Interviewer: The target is the quinol monooxygenase YgiN from Celerinatantimonas: MLLAPNDTIRVIALAHAKEGQRDALKQAFIQIIDKVRQEDGCLGYQFHVDQSDPNQFLMDEIWRDQAALDKHGQTDYFLNLVKTIEPLLAEPLLVRVFSPIY

The starting binder is a nanobody, numbered sequentially along its chain: QVQLQESGGGLVQAGGSLRLSCAASGRTSSINRMGWFRQAPGKEREFVATVLTIFSLKVYADFVKGRFTLSRDNAKNMVYLQMNSLKPEDTAVYYCGATKSFGFGPSYRGFDYWGQGTQVTVSS

How does it sit?

Designer: Every structure and binding effect here is a computed prediction, not a measurement. In the binder's CDR2, I54 meets target Q66, V95 and V97, while F55 and L57 lie against a helical region. In CDR3, K100 touches target P92, and F102 covers target V82, L93 and V95. CDR1's S29 and N32 reach target R96 and L93, respectively.

Interviewer: What does the binder edit F55V do?

Designer: F55 rests against target L69, H72, G73 and F78. The edit is predicted to be damaging and leaves no reliable pose. Valine is probably too short to fill that space.

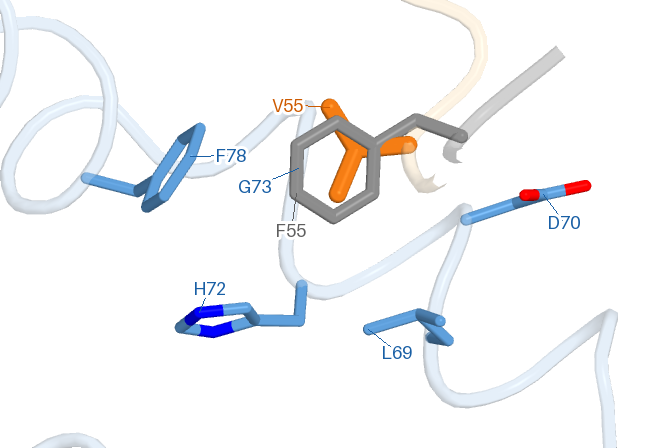
F55V near target L69, H72, G73 and F78, with the old side chain gray, the new one orange and the target blue. Dashes in these pictures mark polar contacts in a single prediction; the description keeps to bonds found in a majority of the models.

Interviewer: And S29A?

Designer: S29 leans on target R96. Alanine is predicted to be tolerated and keeps that contact, so the hydroxyl seems dispensable. The baseline, our best design so far, stays unchanged.

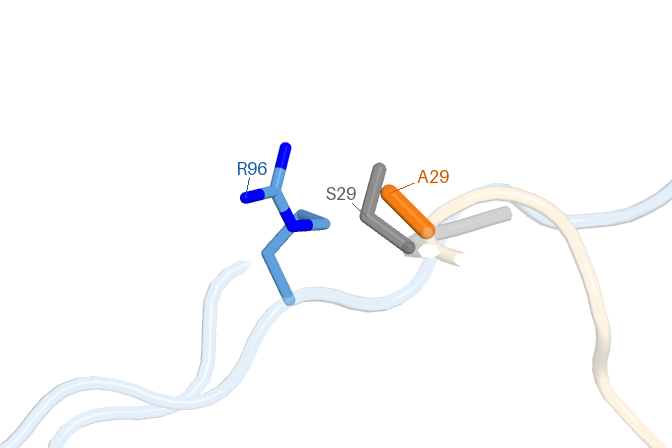
S29A beside target R96.

Interviewer: What about L57E?

Designer: L57 touches target Q74. The calculation disfavors glutamate and finds no convincing placement. A charge may be costly where a nonpolar side chain lay.

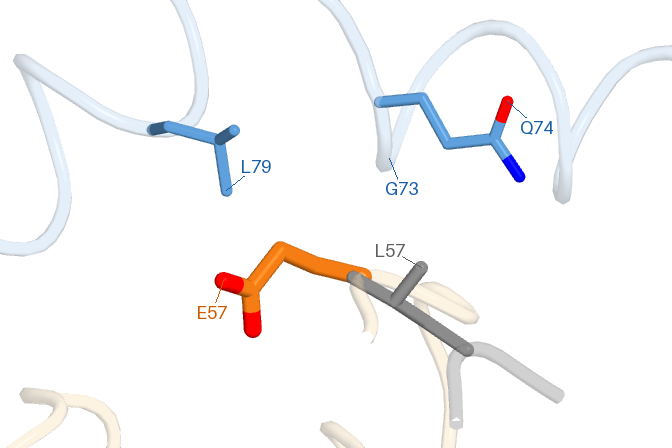
L57E with target G73, Q74 and L79.

Interviewer: How does L52F fare?

Designer: L52, in CDR2, has no lasting target contact. The edit is a predicted gain and enters the baseline. F52 makes no steady contact either, but binder S56 gains a hydrogen bond to target D70. The ring may act indirectly by shaping the loop.

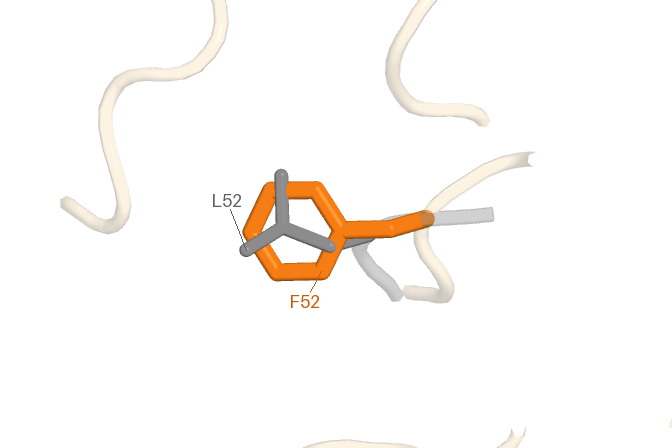
L52F, with no target residue close enough to draw.

Interviewer: What happens with F102P?

Designer: F102 now covers target F78, V82, L93 and V95. Proline brings a large predicted loss, with no dependable pose. It likely leaves that hydrophobic patch uncovered.

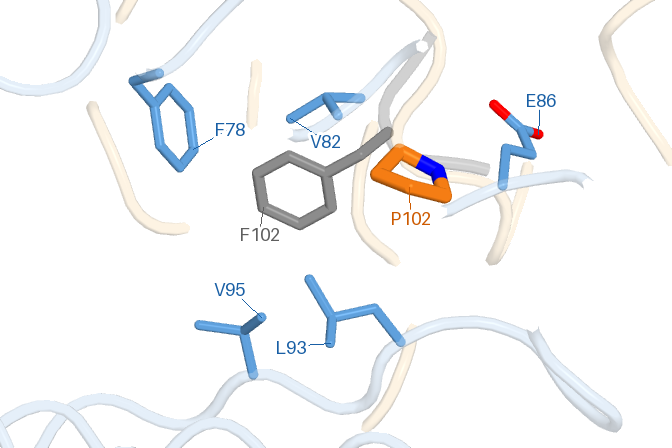
F102P laid onto the earlier pose, near target F78, V82, L93 and V95.

Interviewer: And F102P/G103R?

Designer: F102 sits on that same patch, and G103 only grazes target V82 and E86. The pair is predicted to be advantageous and becomes the baseline. The pose shifts: P102 lies against target L94 and R96, pairing its backbone with V95. R103 packs along target E91, P92 and L94, forming a salt bridge with E91 and a hydrogen bond to P92's backbone. Binder F104 now covers the hydrophobic patch, while binder N32, K100 and S101 lose contacts. Arginine apparently makes the proline workable by anchoring a new arrangement, though G103R alone is untested.

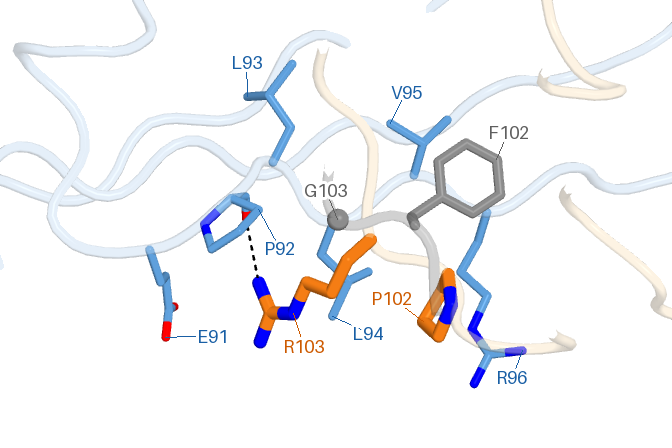
F102P/G103R along target E91 through R96, with the old binder laid onto the new pose.

Interviewer: What does F104M do?

Designer: F104 contacts target F78, V82, L93 and V95, and pairs backbones with L93. Methionine is expected to hurt. It keeps the strand contacts but loses helical F78 and V82, suggesting that a flat ring spans the gap better.

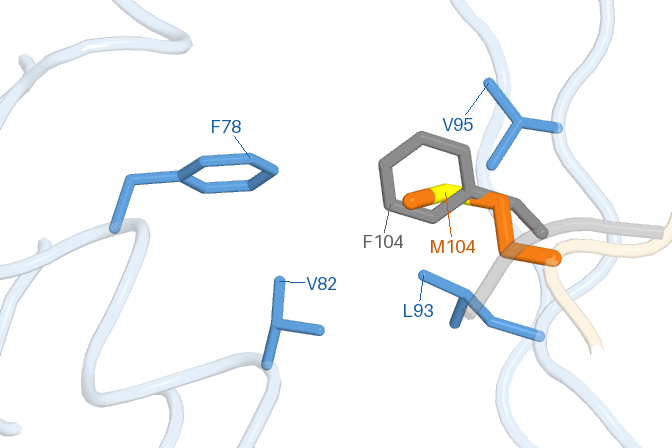
F104M with target F78, V82, L93 and V95.

Interviewer: And F104Y?

Designer: It replaces the same ring between helix and strand. The calculation strongly disfavors it, and no credible pose emerges. The hydroxyl may be hard to accommodate among nonpolar residues.

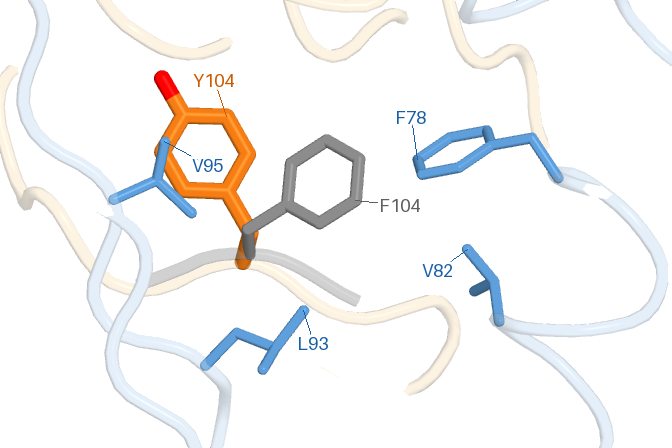
F104Y near target F78, V82, L93 and V95.

Interviewer: What about P102E?

Designer: P102 touches target L94 and R96 and bonds to V95's backbone. Glutamate is predicted to be very damaging, leaving the pose uncertain despite the nearby positive charge. Proline's rigidity may hold this stretch in shape.

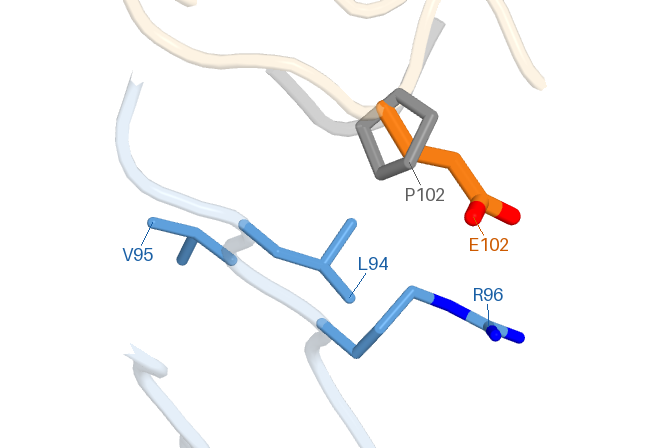
P102E beside target L94, V95 and R96.

Interviewer: How does F104L compare?

Designer: Again the starting point is the ring on target F78, V82, L93 and V95. Leucine is a predicted loss. It retains only its packing and backbone bond with L93, so hydrophobicity without sufficient reach seems inadequate.

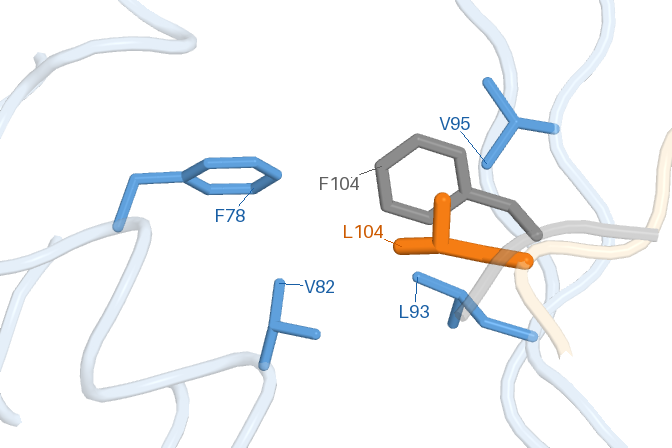
F104L with target F78, V82, L93 and V95.

Interviewer: And P106I?

Designer: P106 nestles against target V82 and E86. The edit is expected to hurt. Isoleucine holds no steady contact, and binder F55 and S56 lose backbone bonds to target Q74. Proline may set a bend that helps seat the binder.

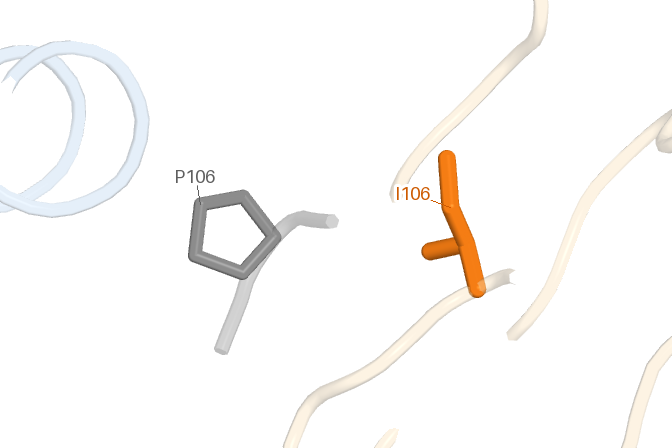
P106I, with the old binder laid onto the new pose and no target residue close enough to draw.

Interviewer: What comes of T53K/F104W?

Designer: T53 just brushes target Q66 and D70, while F104 fills the hydrophobic patch. Together the edits give a large predicted loss. K53 finds no stable partner, and W104 loses target V82 but keeps the other contacts. Neither edit can be blamed individually.

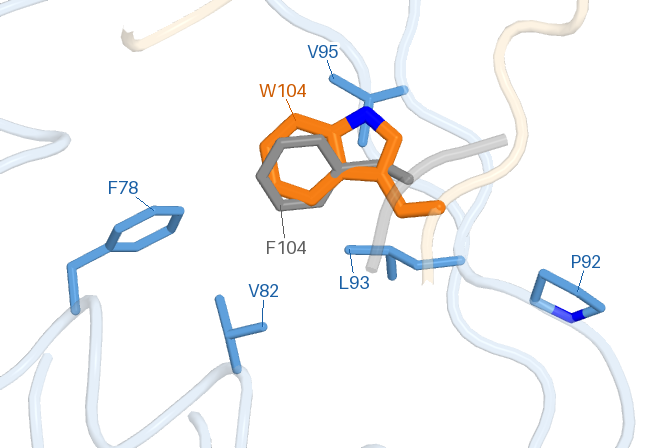
F104W with target F78, V82, P92, L93 and V95.

Interviewer: And R103W?

Designer: R103 runs along target E91, P92 and L94. Tryptophan is strongly disfavored by the calculation, with no trustworthy pose. It cannot supply the salt bridge to E91, a likely reason.

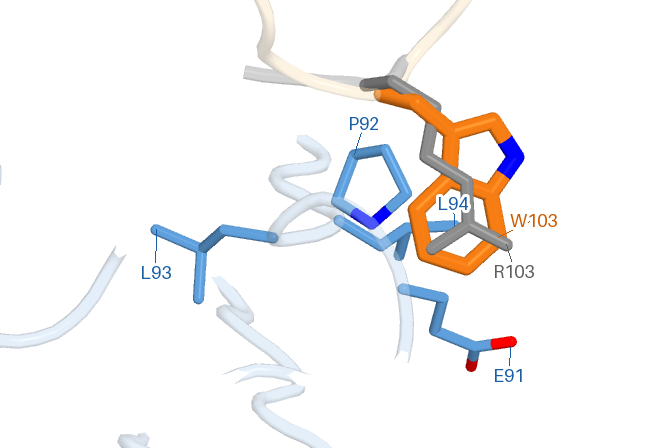
R103W near target E91 through L94.

Interviewer: What does F55Y do?

Designer: F55 contacts target L69, H72, G73 and F78, and its backbone bonds to Q74. Tyrosine is expected to help and joins the baseline. It keeps L69, H72 and F78 and adds packing and a hydrogen bond with target E61. Although the G73 and Q74 contacts go, giving the hydroxyl a carboxylate partner probably more than compensates.

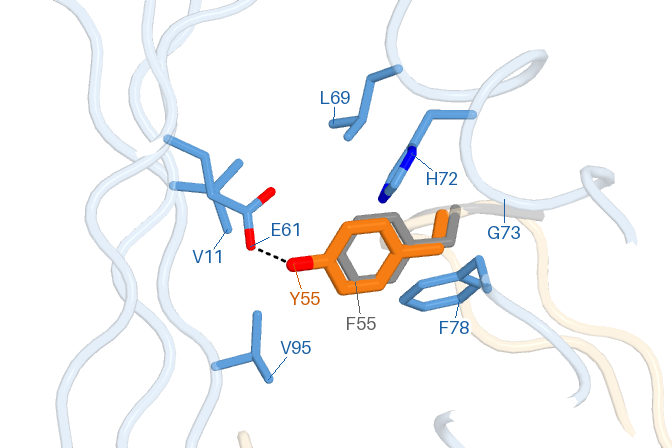
F55Y with target E61, L69, H72 and F78.

Interviewer: How about G105S?

Designer: G105 makes no consistent target contact. Serine is predicted to be damaging. It reaches target P92, but binder P102 loses target R96 and binder F104 loses target F78. Even a small side chain may displace the loop here.

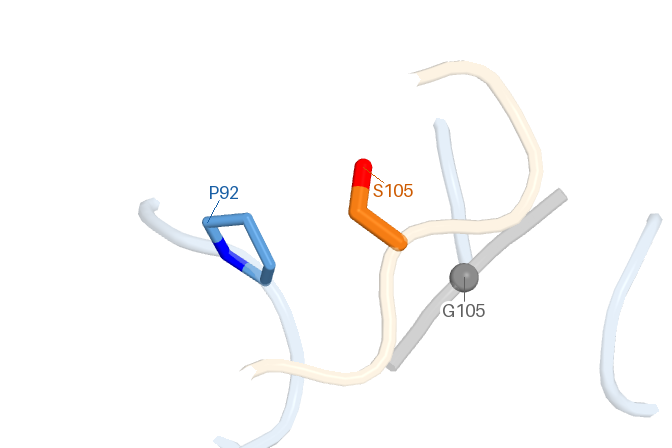
G105S beside target P92.

Interviewer: What about F104Y on this baseline?

Designer: F104 still spans target F78, V82, L93 and V95. The calculation disfavors tyrosine here too. It keeps the backbone bond to L93 but packs only against V95. Unlike at binder position 55, the hydroxyl finds no partner, which may explain the contrast.

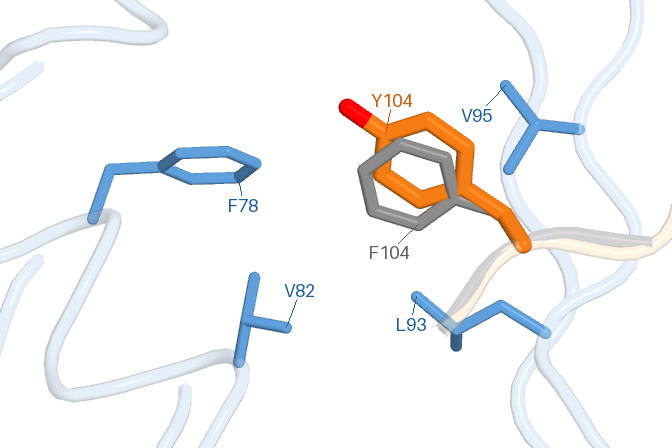
F104Y with target F78, V82, L93 and V95.

Interviewer: And I54A?

Designer: I54 touches target V11, L69, V95 and V97. The edit is predicted to be tolerated, and the baseline stands. Alanine retains only V95, so the contacts don't explain why so little changes.

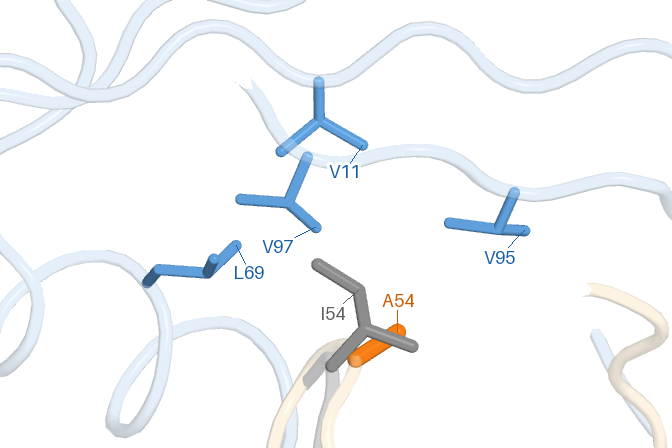
I54A with target V11, L69, V95 and V97.

Interviewer: What happens with Y55F/P106R?

Designer: Y55 bonds to target E61 amid L69, H72 and F78, and P106 rests on target V82 and E86. The pair is expected to hurt badly. R106 forms a salt bridge with E86, but the E61 bond and V82 packing disappear, as does binder S107's backbone bond to E86. The new bridge apparently cannot offset these losses, though the edits' shares are unclear.

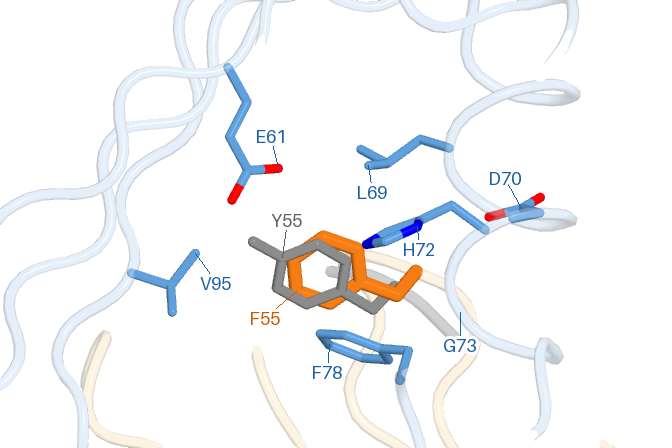
Y55F with target E61, L69, H72, F78 and V95.

Interviewer: And S107Y?

Designer: S107 hydrogen-bonds to target E86 through both backbone and side chain. Tyrosine is a predicted loss and merely packs against E86. Serine's short reach probably suits the bonding geometry.

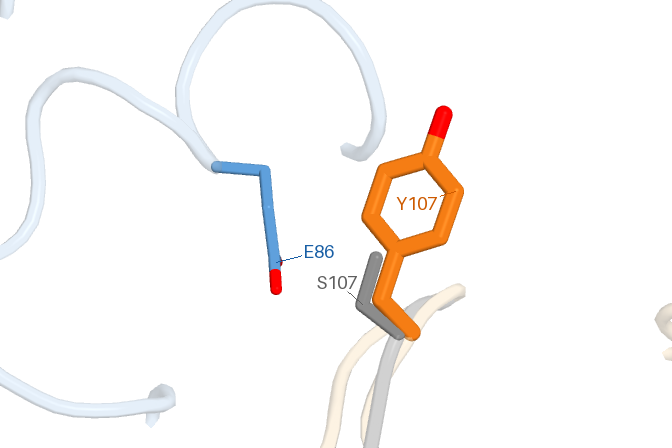
S107Y beside target E86.

Interviewer: Which design comes out best overall?

Designer: The one carrying L52F/F55Y/F102P/G103R: QVQLQESGGGLVQAGGSLRLSCAASGRTSSINRMGWFRQAPGKEREFVATVFTIYSLKVYADFVKGRFTLSRDNAKNMVYLQMNSLKPEDTAVYYCGATKSPRFGPSYRGFDYWGQGTQVTVSS

It is predicted to bind far better than the start, with moderate confidence in the modelled interface.

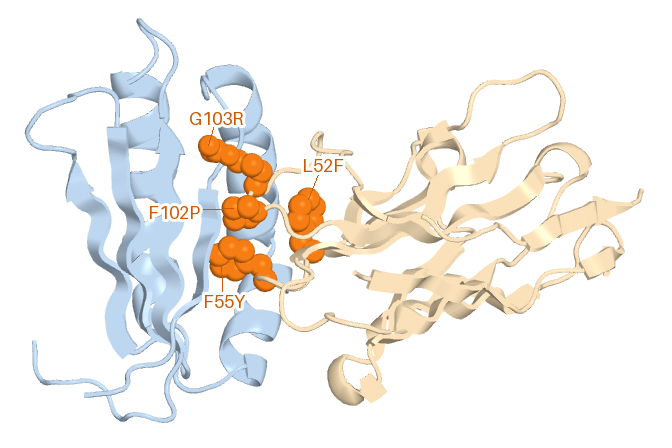
The final complex, with the target pale blue, the binder pale orange and the changed side chains as orange spheres.

Interviewer: What does this target want from a binder?

Designer: The predictions favor aromatic rings matched to their surroundings: tyrosine at binder 55, reaching target E61, and phenylalanine at binder 104, spanning target F78, V82, L93 and V95. They favor binder P102 and R103 together, following the target's strand and pairing with its E91. Flexible G105, rigid P106 and small, polar S107 then bring CDR3 to target V82 and E86. In CDR2, F52 seems to help indirectly, and S56 bonds to target D70 and Q74. Binder positions 29 and 54 tolerate alanine.

The calculations argue against valine at binder 55, glutamate at 57 or 102, an unpartnered hydroxyl or aliphatic side chain at 104, and added bulk at 105 or 107. They also disfavor giving up the charge at 103, or introducing P102 without its neighboring arginine.